Target, a PqqD family protein from Pseudonocardia: MEISRPDSADRLLCDEMGTAMWIVLCQESWQLGDAVASLARTWDADPWSIRDQMCDWIADLTDAGVLQH

Starting antibody Fv, numbered sequentially along each chain: VH: EVQLQQSGGELAKPGASVKMSCKSSGYTSRDRFFHWAKQAAGAGLEWIGYIFAAIGDTAYNAAFKGKATLAADKSSSTAYMAAAALTSEDSAVYYCARGKSPIILYWGQGTTLTVSS VL: DVLMTQAPLTLPVSLGDQASISCRSSQASLYNKGSRGFEWYLQKPGQSPALLIYKVSNRFSGVPDRFSGSGSGTDFTLKISRVEAEDLGVYYCFQGNVNTGTFGGGTKLEIK

Predicted complex (target, then binder):
């Protein structure tokens, strides 16, 4: 999946994990706990590990200017 | 070194509102959670909730839904807690703290709220 | 909602005694693939709380090895092998999941 800043030609290519995290965050209206629970359930994974990865990934998007707050 | 500086003590009348602040310094962009806790005089700690400043995500203890509102300003590294419809039961020391939930690494000095009867 | 029950509420000791503090949660964590959501905090007199044990049994940096944590499911224990004066204060357990958290009621460790 490819994500880009609205005001930049720069783009962030997402691997399979990044794509899944983006989809589930959108599906859960960016409610972190719900997104983590959904993805962990879907992948039968440790929700604390998913949370750590999702938080780090959100930080990456923020550093790249993809998220506005 | 990581530091959390909370706003000064507050004196309020019943029915009023208050907004207190917690400014963080010395942290990285990866330490993104601000937690809040209440400790009334002679009582234990009650977890109020957190805010994930990067996306504005909040989570609350059910007991504080409708009482407390958490906000953050990422550009100034400052978290805020507002409380409305104050009663004497809201008199307490309020702590902010920083870290990954549930791990809380650094605690502020506390803000004392006194609601006069 | 998870209820965390600590026992005892007050634990009087002599210096050098062993001490044991228990914490029981009303519900096991839904995310049992690791005991990552359980911690112990110490609040010394006149101070803010400080992290002591995380992930049930891991001592935080600078915490002496006389502190040990154990437990699983709904039952958790903090032990102090030889109580020192600097250990006095109120101990809180904490259980969280990915979007909630609850402190126990506290156990005051004090001199007899």
């Amino acid at each position: 999946m490819e994500i880009s800043r609205p005001d930049s030609a720069d783009r962030l290519l997402c691997d399979e994990m990044g794509t899944a995290m983006w989809i589930v965050l959108c599906q859960e209206s960016w409610q972190l706990g719900d997104a983590v629970a959904s993805l962990a359930r879907t992948w039968d994974a440790d929700p604390w590990s998913i949370r750590d990865q999702m938080c780090d990934w959100i930080a990456d998007l923020t550093d790249a200017g993809v998220l506005q707050h | 070194e990581v530091q959390l500086q909370q706003s000064g003590g507050e004196l309020a009348k019943p029915g009023a509102s208050v907004k207190m602040s917690c400014k963080s310094s010395g942290y990285t962009s990866r330490d993104r959670f601000f937690h809040w806790a209440k400790q009334a005089a002679g009582a234990g700690l009650e977890w109020i909730g957190y805010i994930f400043a990067a996306i504005g995500d909040t989570a609350y203890n059910a007991a504080f839904k409708g009482k407390a509102t958490l906000a953050a300003d990422k550009s100034s590294s400052t978290a805020y807690m507002a409380a409305a419809a104050l009663t004497s039961e809201d008199s307490a020391v309020y702590y902010c703290a920083r870290g990954k939930s549930p791990i809380i690494l650094y605690w502020g000095q506390g803000t004392t709220l006194t609601v006069s009867s | 909602d998870v209820l965390m029950t600590q026992a005892p509420l007050t634990l009087p000791v002599s210096l050098g005694d062993q001490a044991s503090i228990s914490c029981r949660s009303s519900q096991a964590s839904l995310y049992n693939k690791g005991s990552r959501g359980f911690e112990w905090y110490l609040q010394k007199p006149g101070q803010s709380p400080a992290l002591l044990i995380y992930k049930v049994s891991n001592r935080f940096s600078g915490v002496p090895d006389r502190f040990s944590g154990s437990g699983s499911g709904t039952d958790f224990t903090l032990k102090i092998s030889r109580v020192e004066a600097e250990d006095l204060g109120v101990y809180y357990c904490f259980q969280g999941n990915v979007n909630t958290g609850t402190f126990g009621g506290g156990t005051k460790l004090e001199i007899k």

Every structure and outcome here is a model's prediction, and none has been measured in a laboratory.

## Variant 1

The starting design has no reliable pose from which to read contacts. What follows from heavy D31→N/P102→Y with light N97→Y/V98→L?

Prediction: Binding is expected to be far tighter, and this variant becomes the incumbent. Heavy Y102 rests against target W48 and R51. Light L98 covers target G33, V36 and A37, and its backbone hydrogen-bonds to R51. Light Y97 only grazes target W48, and heavy N31 makes no lasting contact. The larger side chains plausibly bury nonpolar surface, though no single replacement can be credited.

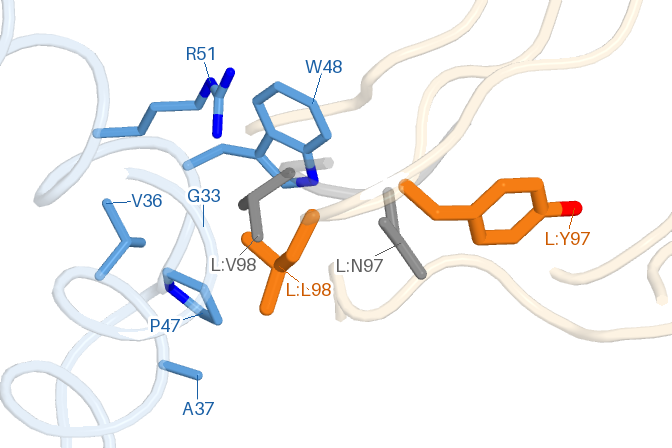
Light V98→L/N97→Y near target V36, W48 and R51, with old side chains gray, new ones orange and target residues blue. Here and below, any dashes link polar atoms that lie close in one sampled model; only those that persist from model to model count as bonds in the text.

## Variant 2

Heavy R30 forms salt bridges with target D60 and D63, lies against A59 and hydrogen-bonds to the D56 backbone. How does heavy R30→N fare?

Prediction: The replacement is predicted to be tolerated, and the incumbent stays. Heavy N30 meets target T62 and hydrogen-bonds to D63, while heavy I55 reaches target M1. These contacts may offset the lost salt bridges.

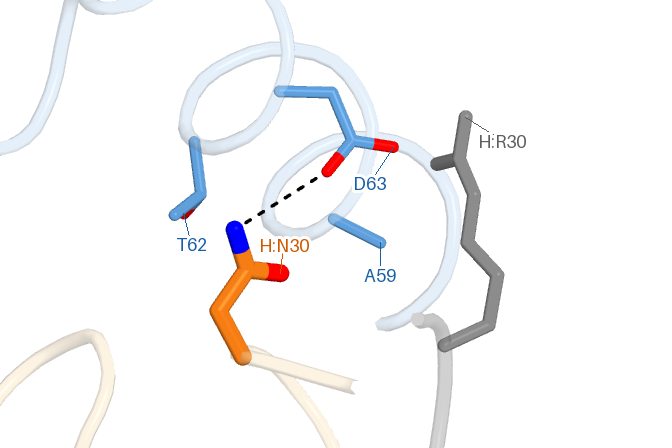
Heavy R30→N near target A59, T62 and D63, with the old binder overlaid on the new pose.

## Variant 3

Heavy F52 sits against target L32 and I58. Light Y31 brushes target P47, light S35 hydrogen-bonds to D46, and light L98 covers G33, V36 and A37. What does heavy F52→E with light Y31→H/S35→W/L98→F do?

Prediction: Predicted affinity is far lower, and no dependable pose remains. A charge facing nonpolar L32 and I58 is probably costly, and the new rings may crowd the interface, but these effects cannot be separated.

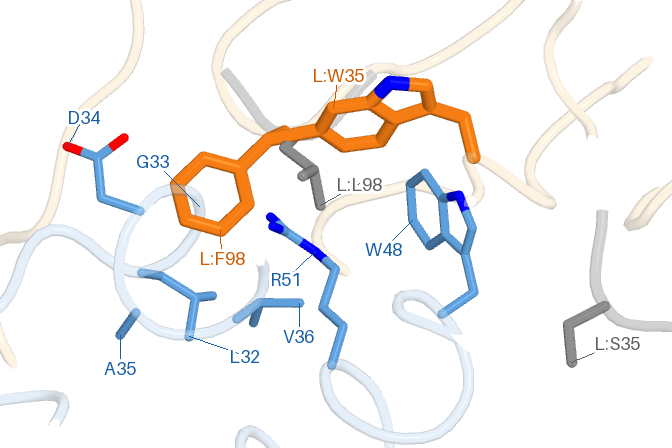
Light L98→F/S35→W near target G33, V36, W48 and R51, overlaid on the earlier design's pose.

## Variant 4

Light S35 hydrogen-bonds to target D46. What is the effect of light S35→T, which adds a methyl group?

Prediction: Predicted affinity is essentially unchanged, so the incumbent remains. Light T35 has no persistent target contact, suggesting that the hydrogen bond contributes little here.

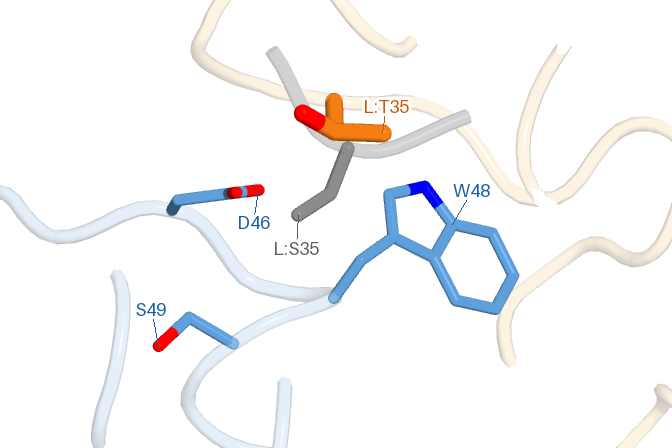
Light S35→T near target D46, W48 and S49.

## Variant 5

Heavy D57 lies against target Q31 and L32. How does the longer acid of heavy D57→E compare?

Prediction: It is predicted to be tolerated, without displacing the incumbent. Heavy E57 keeps these contacts and hydrogen-bonds to the target L32 backbone, while light R36 gains a salt bridge with target D46. The similar chemistry seems to fit, but the additions bring no clear benefit.

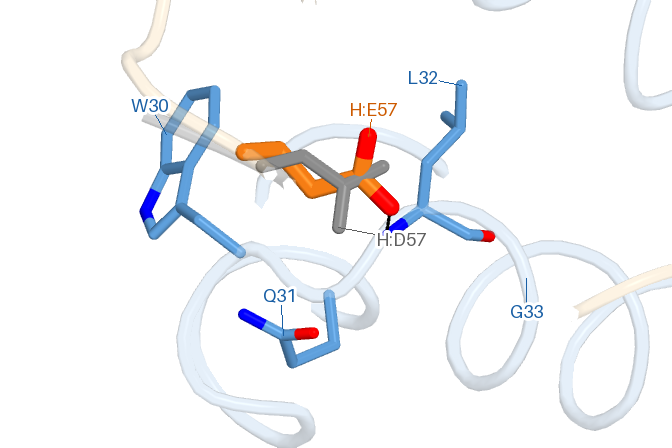
Heavy D57→E near target W30, Q31, L32 and G33.

## Variant 6

Heavy I55 nestles against target W30 and I58. What happens with its isomer, in heavy I55→L?

Prediction: The variant is predicted to bind more weakly. Heavy L55 retains those partners and adds target L32, so the contacts do not explain the decline. Isoleucine's branching near the backbone may suit the loop or the nonpolar patch better.

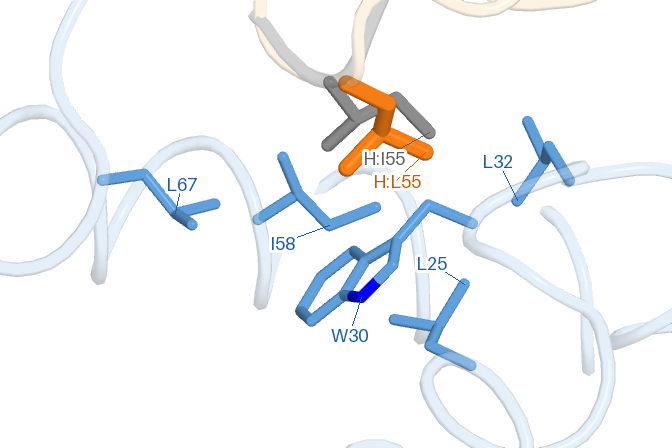
Heavy I55→L near target W30, L32 and I58.

## Variant 7

Heavy R32 forms a salt bridge with target D63, and light N99 hydrogen-bonds to target D34. What comes of heavy R32→S with light N99→T?

Prediction: The pair is predicted to be severely damaging, leaving the antibody without a reliable placement. Serine lacks arginine's charge and reach, and threonine lacks asparagine's amide. Either could loosen the hold on the target's acidic residues.

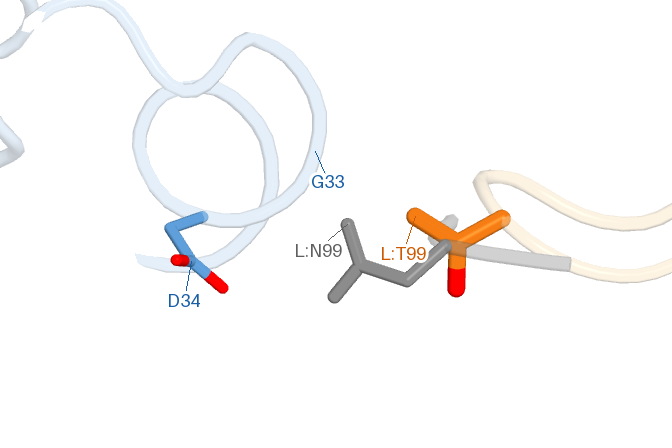
Light N99→T near target G33 and D34.

## Variant 8

Heavy Y50 hydrogen-bonds to target R51, as does the backbone of light L98, whose side chain covers target G33, V36 and A37. Light Y31 skims target P47, and light S35 bonds to D46. How does heavy Y50→I with light Y31→I/S35→V/L98→Y fare?

Prediction: Far weaker binding is predicted, with no trustworthy pose. Isoleucine cannot supply tyrosine's hydrogen bond, and a ring at light 98 may be too bulky. Variant 3 also put a ring there, but neither variant isolates it.

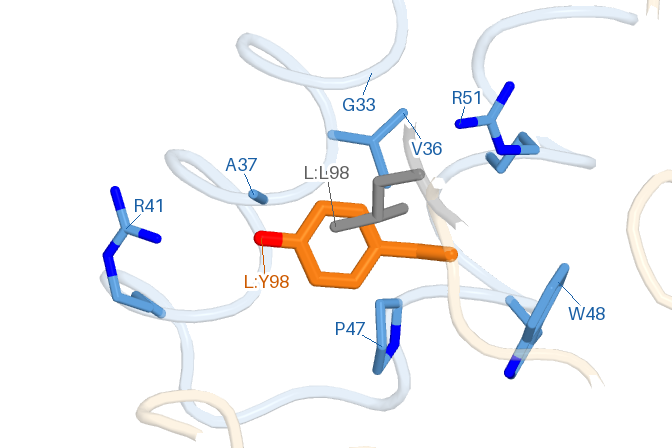
Light L98→Y near target G33, V36, A37, W48 and R51.

## Variant 9

Heavy Y102 leans on target W48 and R51, and light Y31 lightly touches target P47. What results from heavy Y102→E with light Y31→M?

Prediction: Predicted affinity falls sharply, and the pose becomes uncertain. Glutamate might pair with target R51, but it offers no aromatic face and could be repelled by nearby D52. Losing the light Y31 ring may also matter.

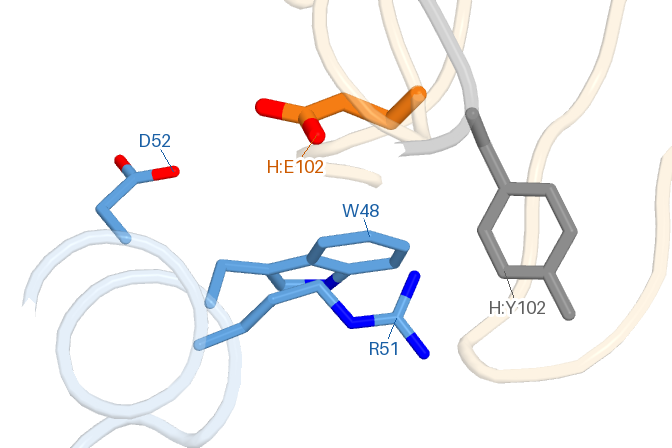
Heavy Y102→E near target W48, R51 and D52.

## Variant 10

Heavy D57 contacts target Q31 and L32. What does an aromatic ring do here, in heavy D57→Y?

Prediction: This replacement alone is predicted to be highly damaging, and no credible pose emerges. Since glutamate is tolerated, the site probably needs an acidic group, a slimmer side chain than tyrosine, or both.

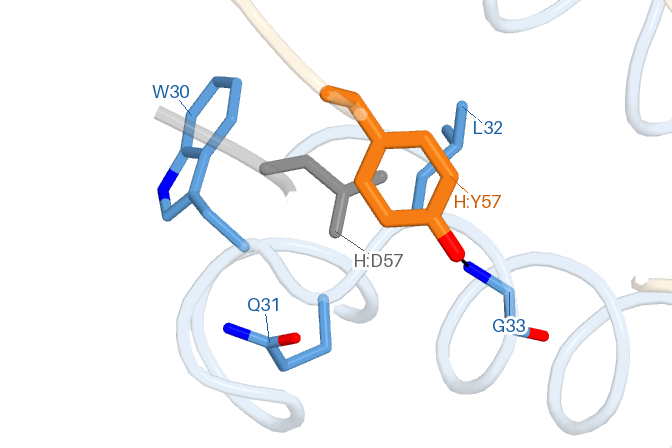
Heavy D57→Y near target W30, Q31, L32 and G33.

## Variant 11

Heavy R30 engages target D56, A59, D60 and D63, while heavy Y102 meets target W48 and R51. How does heavy R30→S/Y102→F compare?

Prediction: Predicted affinity holds about level, and the incumbent is kept. Heavy S30 has no stable contact, and heavy F102 stays against target R51. The light G96 backbone now hydrogen-bonds to target W48, and light Y97 settles against P47 and W48. These gains may compensate for the arginine, and the hydroxyl at heavy 102 appears dispensable.

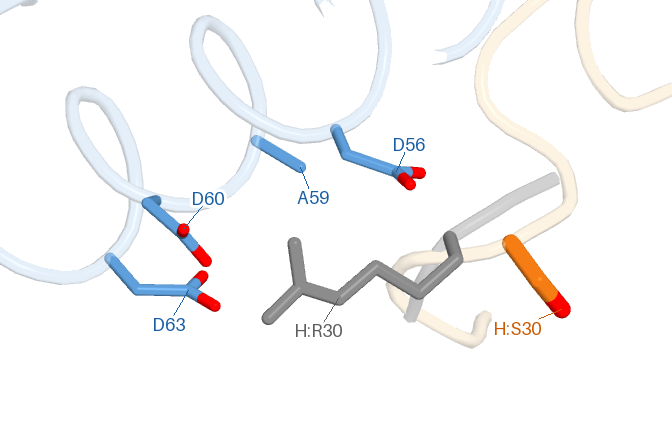
Heavy R30→S near target D56, A59, D60 and D63.

## Variant 12

Heavy G56 makes no consistent contact with the target. What does heavy G56→D bring?

Prediction: The replacement is predicted to be advantageous and is carried into a new incumbent. Heavy D56 only brushes target M1, too little to explain the gain. Replacing flexible glycine may steady the CDR-H2 loop.

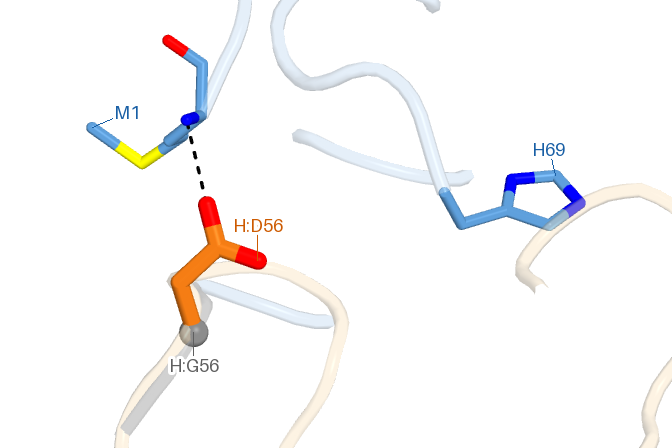
Heavy G56→D near target M1 and H69.

## Variant 13

Heavy K100 forms a salt bridge with target D56. What happens with heavy K100→Y?

Prediction: The change is predicted to be tolerated, leaving the incumbent in place. Heavy Y100 lies along target D52, C55 and D56, hydrogen-bonding to D56 and the D52 backbone. Broader contact apparently makes up for the lost charge.

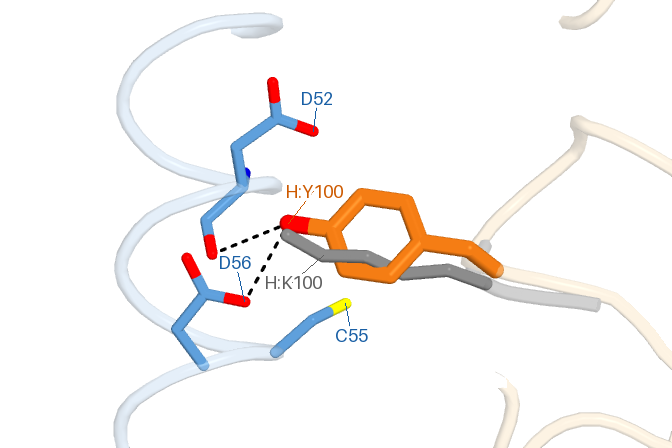
Heavy K100→Y near target D52, C55 and D56.

## Variant 14

In the current incumbent, neither light S29 nor light S35 holds a lasting target contact. How does light S29→L/S35→T fare?

Prediction: The variant is predicted to bind much more weakly. Light L29 stays clear of the target, and light T35 meets target W48. Light Y31 loses target P47, and heavy D57 loses target Q31. Leucine may reshape CDR-L1, since threonine alone is tolerated in variant 4, although that comparison uses an earlier incumbent.

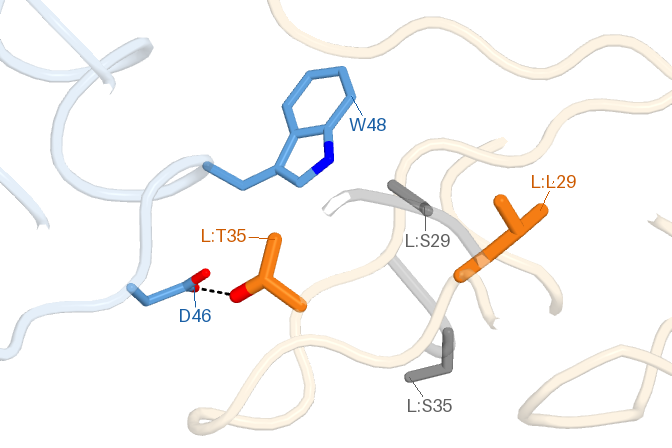
Light S29→L/S35→T near target D46 and W48, with the old binder overlaid on the new pose.

## Variant 15

Heavy A54 grazes target M1, I58, T62 and L67, and heavy D56 brushes M1. Heavy S101 hydrogen-bonds to target R51, and light N99 to target D34. What follows from heavy A54→P/D56→S/S101→N with light N99→Y?

Prediction: Predicted affinity is lower. Heavy P54 skims target I58, T62 and H69, heavy S56 has no regular partner, and heavy N101 rests on target R51. Light Y99 trades target D34 for G33 and R51. Heavy R30 gains a salt bridge to target D56 and heavy F52 reaches C55, but heavy F33, D57 and Y102 lose target L32, Q31 and R51, respectively. Giving up the favorable heavy D56 or the bond to target D34 could contribute.

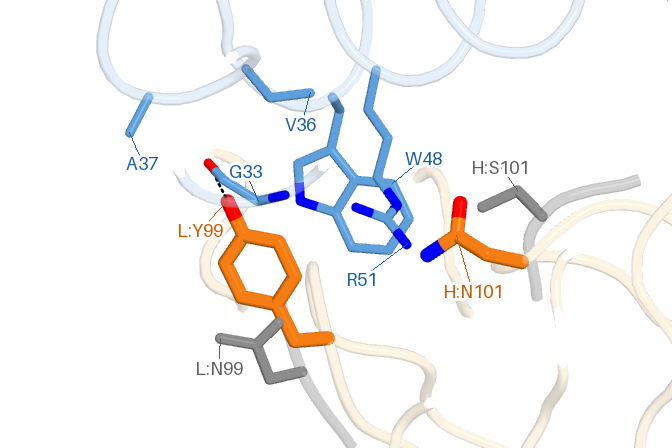
Light N99→Y and heavy S101→N near target G33, W48 and R51, with the old binder overlaid on the new pose.

## Variant 16

Heavy A54 lightly touches target M1, I58, T62 and L67, and light G37 grazes target W48. What does heavy A54→P with light G37→E do?

Prediction: Tighter binding is predicted, and both replacements pass into the new incumbent. Heavy P54 sits against target I58, and light E37 against target W48. Heavy R30 gains a salt bridge to target D56 and heavy F52 reaches C55, while heavy Y102 loses target R51. Proline may stiffen CDR-H2, and glutamate's methylene groups may cover the tryptophan, but their shares are unknown.

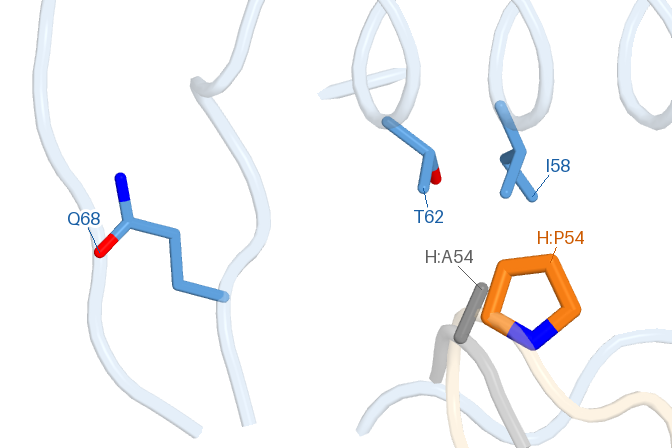
Heavy A54→P near target I58, T62 and Q68.

## Variant 17

Heavy R30 now lies against target D56 and forms salt bridges with D56 and D60. How does heavy R30→N fare in this setting?

Prediction: Here it is predicted to be damaging. Heavy N30 finds no stable partner, whereas in variant 2 it reaches target T62 and D63. The arginine seems replaceable only when other contacts compensate.

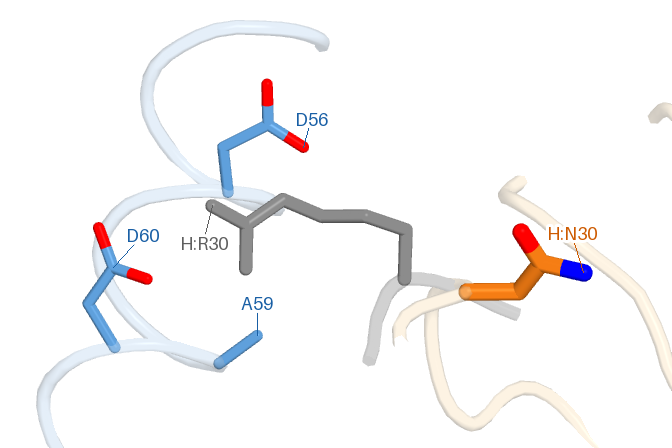
Heavy R30→N near target D56, A59 and D60.

## Variant 18

Heavy R30 pairs with target D56 and D60, and heavy S101 hydrogen-bonds to target R51. What results from heavy R30→N/S101→N?

Prediction: The variant is predicted to bind more weakly than the incumbent. Heavy N101 rests on target R51 and hydrogen-bonds to R51 and D52, but heavy N30 is unpaired and light S35 loses its bond to target D46. The new bonds apparently cannot make up for the missing salt bridges.

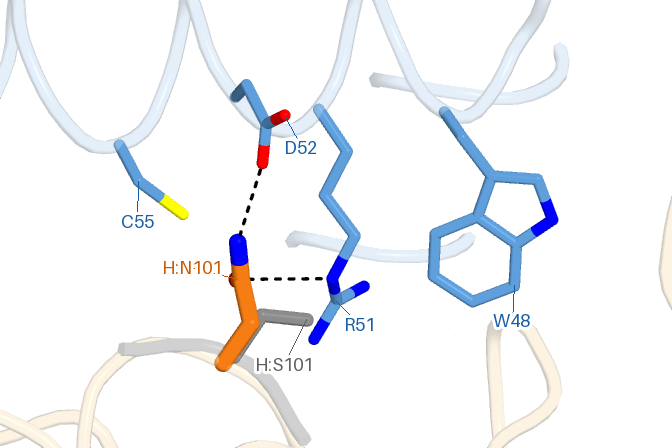
Heavy S101→N near target W48, R51, D52 and C55.

## What this target wants

Variant 16 is the best design overall, with a confidently modelled interface and far higher predicted affinity than the start. It carries heavy D31→N/A54→P/G56→D/P102→Y and light G37→E/N97→Y/V98→L.

Final sequence: VH: EVQLQQSGGELAKPGASVKMSCKSSGYTSRNRFFHWAKQAAGAGLEWIGYIFAPIDDTAYNAAFKGKATLAADKSSSTAYMAAAALTSEDSAVYYCARGKSYIILYWGQGTTLTVSS VL: DVLMTQAPLTLPVSLGDQASISCRSSQASLYNKGSREFEWYLQKPGQSPALLIYKVSNRFSGVPDRFSGSGSGTDFTLKISRVEAEDLGVYYCFQGYLNTGTFGGGTKLEIK

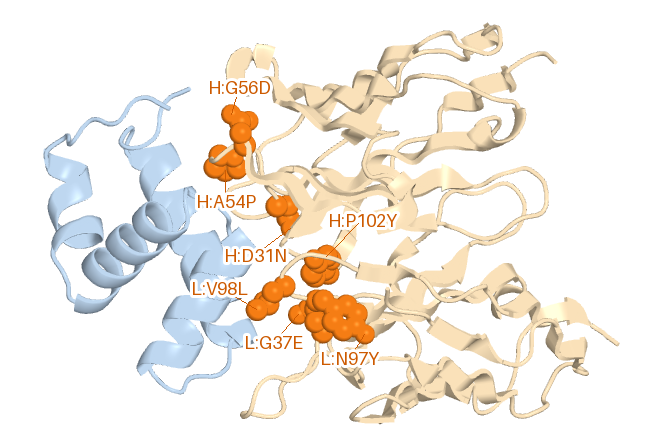
The whole final complex, with the target pale blue, the binder pale orange and side chains that differ from the start as orange spheres.

The predictions favor nonpolar cover for the target's hydrophobic surfaces. Heavy F33, F52, P54 and I55 share the patch formed by target W30, L32, C55 and I58. Light L98 covers target V36, A37, P47 and W48, with a ring at heavy 102 also against W48 and light Y31 against P47.

The target's acidic residues are met by positive charges: heavy R30 with target D56 and D60, heavy R32 with D63, heavy K100 with D56, and light K55 with D52. Tyrosine can substitute at heavy 100. Hydrogen bonds complete the fit, from heavy Y50, heavy S101 and the light L98 backbone to target R51, and from light N99 to target D34. Aspartate is favored over glycine at heavy 56, where it bonds to target H69 in the final model, and either acid suits heavy 57.

The predictions argue against tyrosine at heavy 57, leucine at heavy 55, and removing heavy R30 without compensation. On less certain evidence from combined replacements, they also discourage acids at heavy 52 or 102, rings at light 98, leucine at light 29, and giving up heavy R32, heavy Y50, light Y31 or light N99.